# Designing a minibinder for a Rop family protein

The target is a Rop family plasmid primer RNA-binding protein from Enterobacteriaceae.

Target sequence: MTRQESAALNMAKFIRAQTLLLLERLEQMDLDEAAGCCEHLHYQAEALYAMLNAQIGEENACKSVNGCAIQCAAVRRGRGVGA

Starting binder sequence: DRRFRKAVRQLLLKLHRAERILESREAGSARGKAIVRQILSEVFRRLRELRKERPNDVRLSINRASAEAILAAHRAL

All structures here are computed, and each outcome reflects how a structure prediction model rates the variant's interface, not a measurement.

## Step 1: L47V

Leu47, in binder helix 2, has no steady contact with the target. What does a smaller valine do here?

Prediction: The variant scores below the starting design and is dropped. It has no reliable binding pose. Contacts do not explain this, though valine suits helices less well than leucine and may weaken the binder's fold.

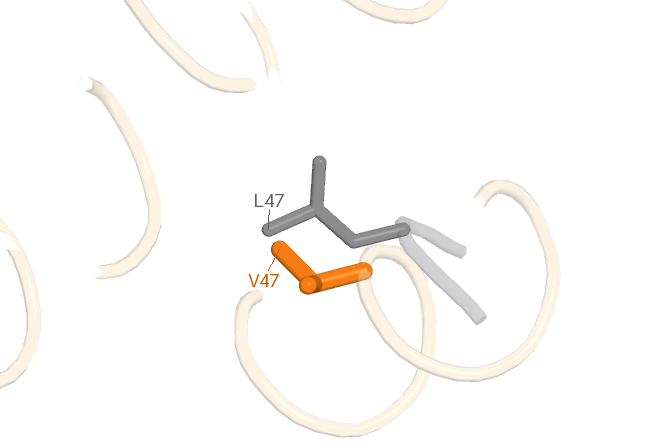
L47V, with no target residue near enough to draw; close-ups show the old side chain in gray, the new one in orange and target residues in blue. Throughout, dashed lines are the polar contacts of just the one model drawn; the discussion ignores those that don't recur across predictions.

## Step 2: R9Q

Arg9, in binder helix 1, forms salt bridges with the target's Glu27, Asp32 and Glu39 and also rests against Leu23 and Ala35. How does glutamine compare?

Prediction: It scores far below the starting design, which stays. The model cannot place the variant with confidence, probably because a shorter, neutral side chain cannot tie this acidic cluster together.

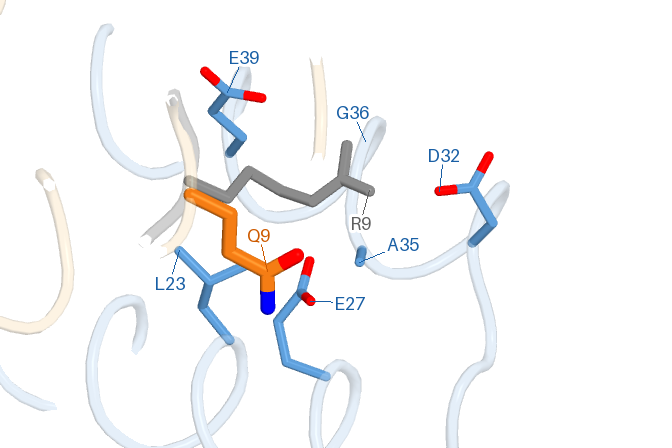
R9Q, overlaid on the earlier pose, with target Leu23, Glu27, Asp32, Ala35 and Glu39.

## Step 3: I62M

Ile62, in binder helix 3, lies against the target's Tyr43. What happens with methionine?

Prediction: The swap scores below the starting design and is discarded. Its pose is uncertain. Both residues are hydrophobic, so the difference may lie in methionine's longer, more flexible shape.

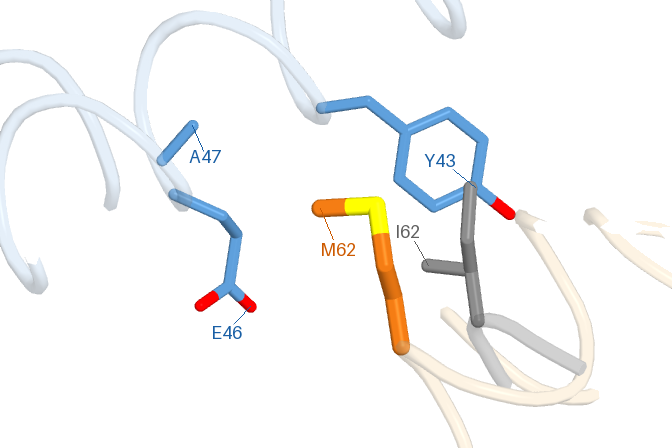
I62M with target Tyr43, Glu46 and Ala47.

## Step 4: H16L

His16, in binder helix 1, touches the target's Leu20. How does leucine fare?

Prediction: It scores about level with the starting design, which remains the best design so far. Leu16 still touches Leu20, while binder Arg5 gains a salt bridge to target Asp32 and binder Leu12 meets target Glu39. Extra hydrophobicity without extra reach seems to add little.

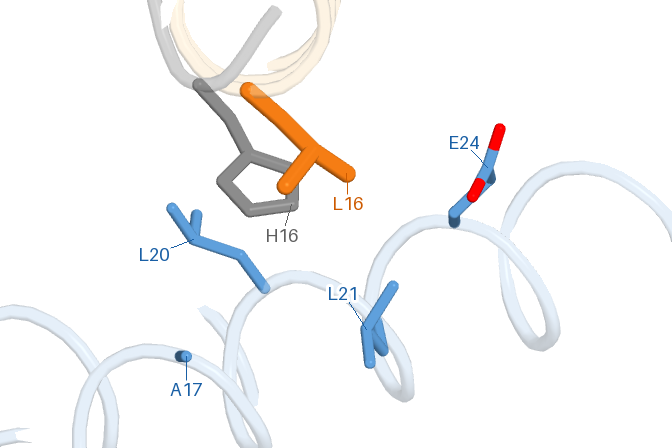
H16L with target Ala17, Leu20, Leu21 and Glu24.

## Step 5: R20E

Arg20, in binder helix 1, makes no lasting target contact. What follows from reversing its charge?

Prediction: The variant falls far below the starting design and is set aside. No dependable pose emerges. No lost contact accounts for this, but added negative charge may be unfavorable near a largely acidic site.

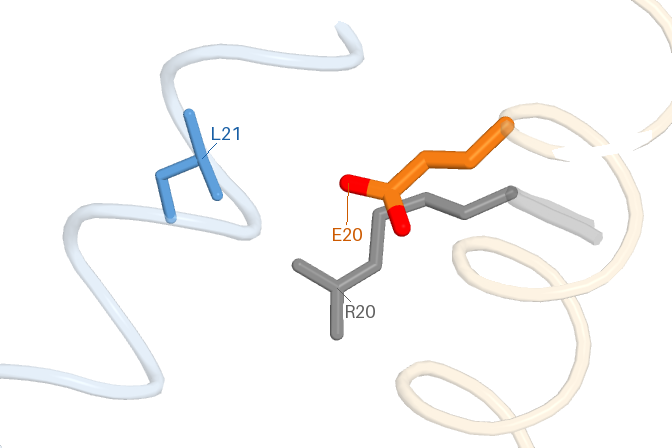
R20E with target Leu21.

## Step 6: L13P

Leu13, in binder helix 1, nestles against the target's Leu23, Glu24 and Glu27. What is the effect of proline?

Prediction: Proline scores below leucine, so the starting design stands. The binder's placement becomes uncertain. Proline offers less packing surface and lacks the backbone amide hydrogen a helix uses, so it probably distorts the main binding helix.

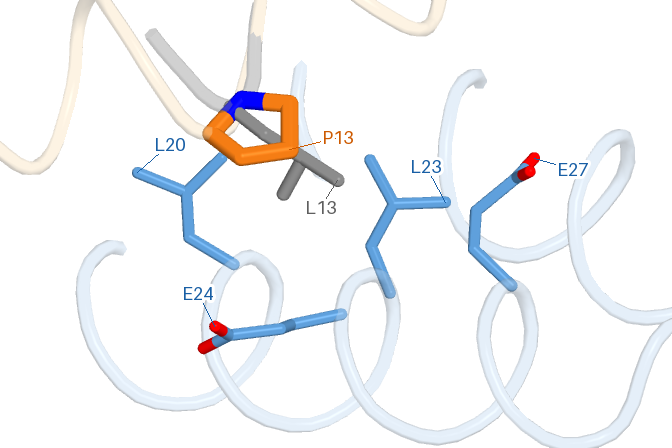
L13P, overlaid on the earlier pose, with target Leu20, Leu23, Glu24 and Glu27.

## Step 7: R5K and L12F

In binder helix 1, Arg5 grazes the target's Gly36, and Leu12 sits among the target's Leu20, Leu23, His42 and Tyr43. How do lysine and phenylalanine fare together?

Prediction: The pair scores below the starting design, and neither swap is kept. There is no trustworthy pose. Phenylalanine may crowd the space leucine fills, but the lysine could also be responsible.

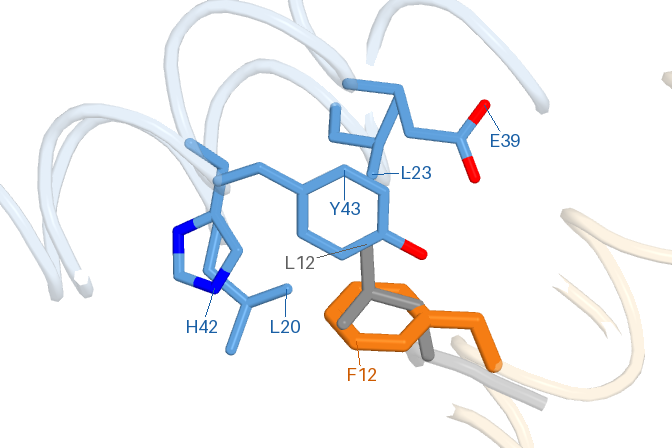
L12F with target Leu20, Leu23, Glu39, His42 and Tyr43.

## Step 8: R59K

Arg59, in binder helix 3, leans on the target's Tyr43. How does lysine, with the same charge, compare?

Prediction: Lysine scores below arginine and is not adopted. The model finds no convincing pose. Arginine's flat guanidinium group may lie against an aromatic ring better than lysine's small amine does.

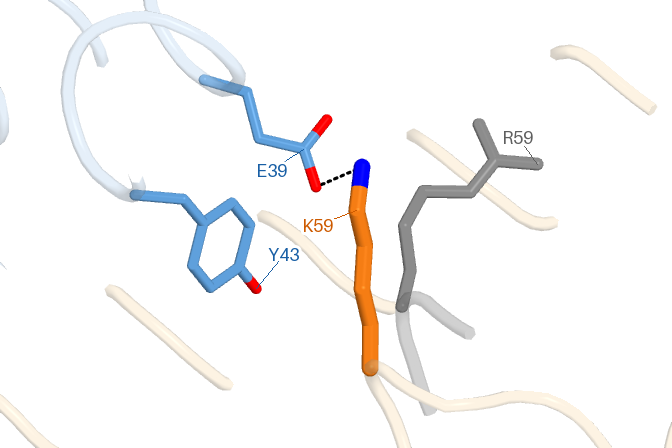
R59K with target Glu39 and Tyr43.

## Step 9: R2S

Arg2, at the start of binder helix 1, rests against the target's Asp32. What does serine do?

Prediction: This variant scores below the starting design, which is retained. Its pose is unreliable. Serine probably lacks both the length and the charge to engage the aspartate.

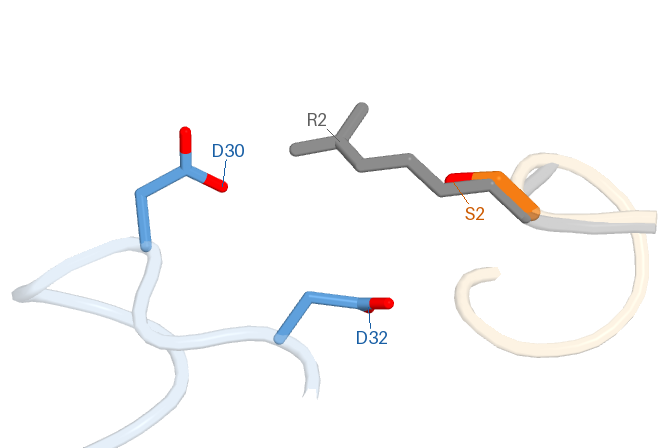
R2S, overlaid on the earlier pose, with target Asp30 and Asp32.

## Step 10: H74Y

His74, near the end of binder helix 3, has no steady target contact. What happens with tyrosine?

Prediction: The variant scores above the starting design and becomes the best design so far. Tyr74 makes no steady target contact either, so the interface does not explain the gain. An effect on the binder's own fold is possible.

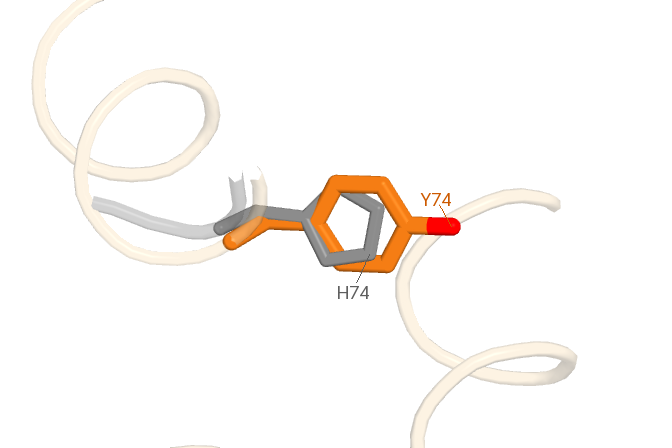
H74Y, with no target residue near enough to draw.

## Step 11: A69E

Ala69, in binder helix 3, makes no regular contact with the target. How does glutamate fare?

Prediction: It scores far below the best design so far and is dropped. The model cannot settle on a pose. Contacts give no explanation, though a larger, charged side chain might disrupt the binder's own packing.

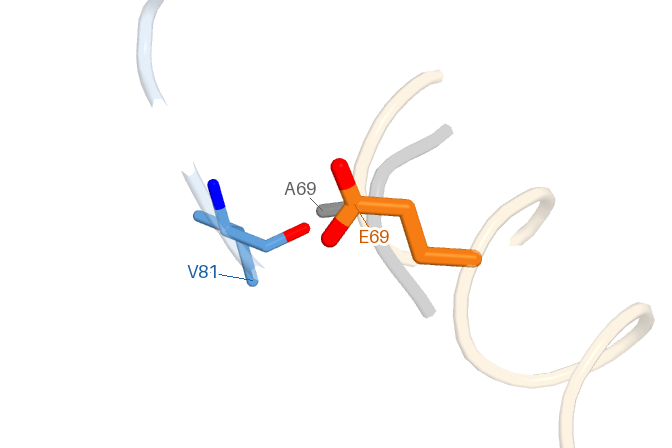
A69E with target Val81.

## Step 12: R2N

In the best design so far, binder Arg2 both rests against the target's Asp32 and forms a salt bridge with it. What does asparagine do here?

Prediction: Asparagine scores far below arginine, so Arg2 stays. The pose is again uncertain. Like serine, asparagine is short and neutral, and its hydrogen bonding is probably a poor substitute for a charge pair.

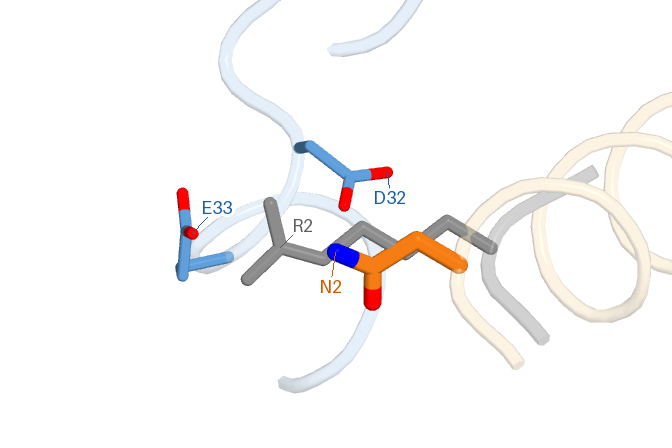
R2N with target Asp32 and Glu33.

## Step 13: H16F

Binder His16 still touches the target's Leu20. How does phenylalanine compare?

Prediction: The swap scores above the best design so far and is carried forward alongside Tyr74. Phe16 keeps the contact with Leu20 and also reaches target Leu21. A broad, nonpolar ring seems to cover this hydrophobic patch better than histidine or leucine.

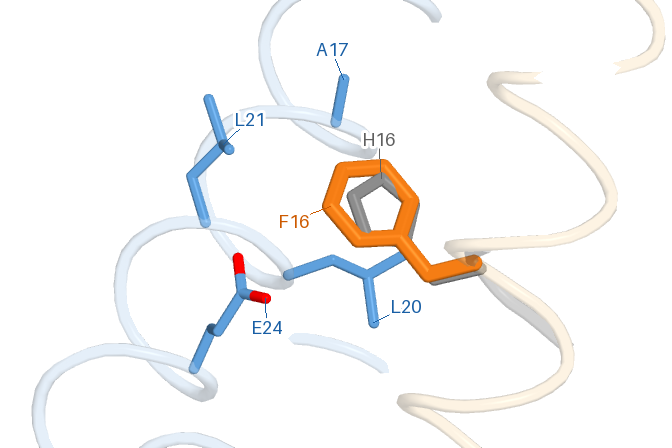
H16F with target Ala17, Leu20, Leu21 and Glu24.

## Step 14: F16Y

Binder Phe16 now lies across the target's Leu20 and Leu21. What does tyrosine's added hydroxyl do?

Prediction: Tyrosine scores below phenylalanine, which stays. Tyr16 touches the same leucines, so the contacts alone do not explain the drop. A polar hydroxyl may be costly beside this greasy surface.

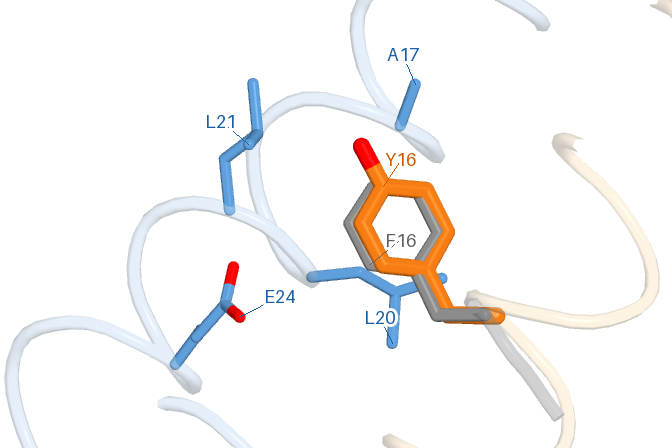
F16Y with target Ala17, Leu20, Leu21 and Glu24.

## Step 15: N63R

Asn63, in binder helix 3, hydrogen-bonds to the target's Tyr43. What happens with arginine?

Prediction: The variant scores far below the best design so far and is discarded. Arg63 only brushes Tyr43, and binder Arg59 and Ile62 both lose their contact with that ring, although binder Phe16 gains target Ala17. The long, charged side chain may unsettle how helix 3 sits against the target.

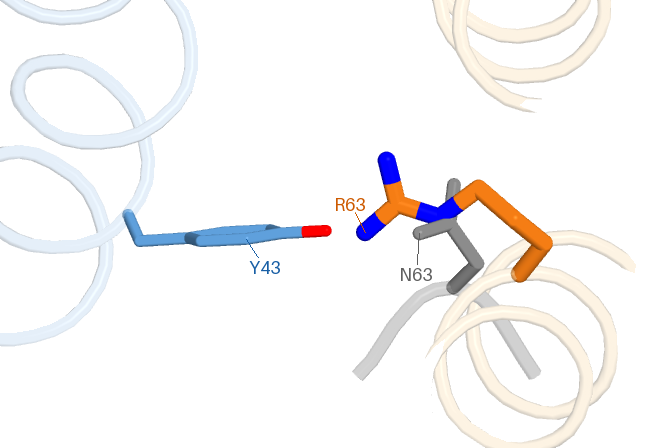
N63R with target Tyr43.

## Step 16: K6Q and L12E

In binder helix 1, Lys6 forms salt bridges with the target's Glu27 and Asp30, while Leu12 contacts the target's Leu23, Glu39, His42 and Tyr43. How do glutamine and glutamate fare together?

Prediction: Together they score far below the best design so far, and neither is kept. No reliable pose results. One swap removes a positive charge facing acids, and the other puts an acid in a partly hydrophobic spot beside Glu39. Either or both could cause the drop.

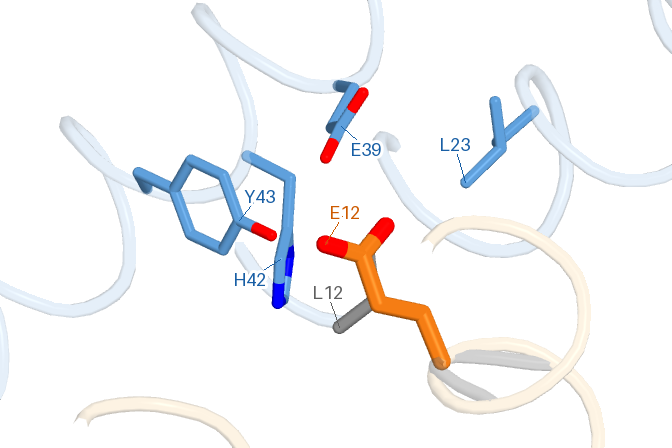
L12E, overlaid on the earlier pose, with target Leu23, Glu39, His42 and Tyr43.

## Step 17: K6R and F16H

Binder Lys6 pairs with the target's Glu27 and Asp30, and binder Phe16 covers the target's Leu20 and Leu21. What follows from arginine at 6 and a return to histidine at 16?

Prediction: The combination lands far below the best design so far, which is unchanged. Its pose is uncertain. Undoing the gain from step 13 probably contributes. Arginine keeps the charge but may fit differently, and its share is unclear.

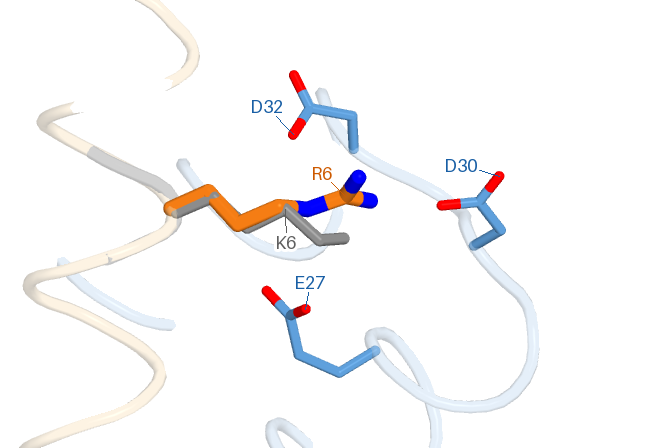
K6R, overlaid on the earlier pose, with target Glu27, Asp30 and Asp32.

## Step 18: R2M

Binder Arg2 still lies against the target's Asp32 and forms a salt bridge with it. How does methionine compare?

Prediction: Methionine scores below arginine and is not kept. Met2 makes only glancing contact with Asp32. With serine, asparagine and now a long neutral side chain all falling short, positive charge appears to matter here.

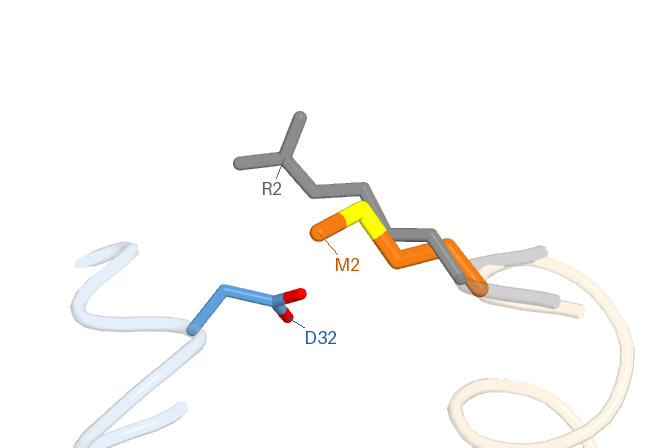
R2M with target Asp32.

## Step 19: I62H and N63L

In binder helix 3, Ile62 lies against the target's Tyr43, and Asn63 hydrogen-bonds to it. How do histidine and leucine fare together?

Prediction: The pair scores above the best design so far, and both swaps are kept. Neither new residue touches the target steadily. Binder Arg5 gains a salt bridge to target Asp32, and binder Phe16 reaches target Ala17. Binder Arg9 stops packing against target Glu39 but keeps that salt bridge, and binder Leu12 loses target Leu23 and His42.

Helix 1 may have settled into a slightly different position, though neither swap can be credited alone. The old contacts from positions 62 and 63 appear dispensable, so their loss alone is unlikely to explain steps 3 and 15.

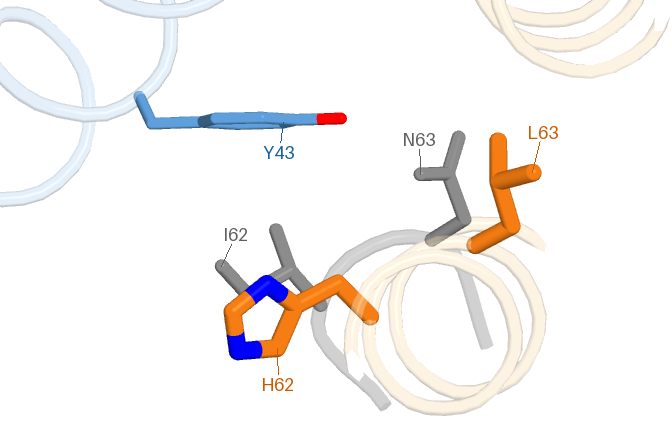
I62H and N63L with target Tyr43.

## The final design

The best design overall carries H16F, I62H, N63L and H74Y. It scores far above the starting design, and its predicted interface is confident.

Final binder sequence: DRRFRKAVRQLLLKLFRAERILESREAGSARGKAIVRQILSEVFRRLRELRKERPNDVRLSHLRASAEAILAAYRAL

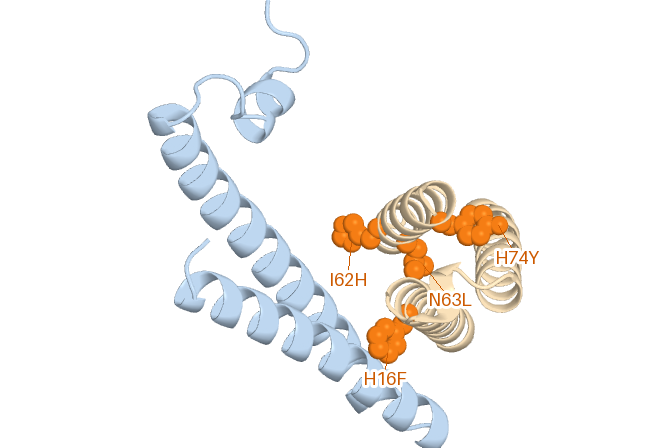
The final complex, with the target in pale blue, the binder in pale orange and side chains that differ from the start as orange spheres.

## What this target wants from a binder

The predictions favor a helix that presents positive charges to the target's acidic patch. Binder Arg9 bridges target Glu27, Asp32 and Glu39, supported by Arg2, Arg5 and Lys6 around target Glu27, Asp30 and Asp32. Farther along, the charges reverse: binder Glu19 and Glu23 pair with target Arg16 and Lys13, though no swap tests these pairs.

Between the charged regions, the model prefers nonpolar side chains. Binder Leu12 meets target Glu39 and Tyr43, Leu13 meets target Leu23 and Glu24, and Phe16 covers target Ala17, Leu20 and Leu21. Phenylalanine is the best residue tried at 16. From binder helix 3, Arg59 rests on target Tyr43 and is preferred to lysine, while His62 with Leu63, and Tyr74, are favored without steady target contact.

The predictions argue against neutral residues at binder positions 2 and 9, proline at 13, a polar ring at 16, methionine at 62 and arginine at 63. They also disfavor glutamate at 20 or 69 and valine at 47, so even positions without steady target contact need care.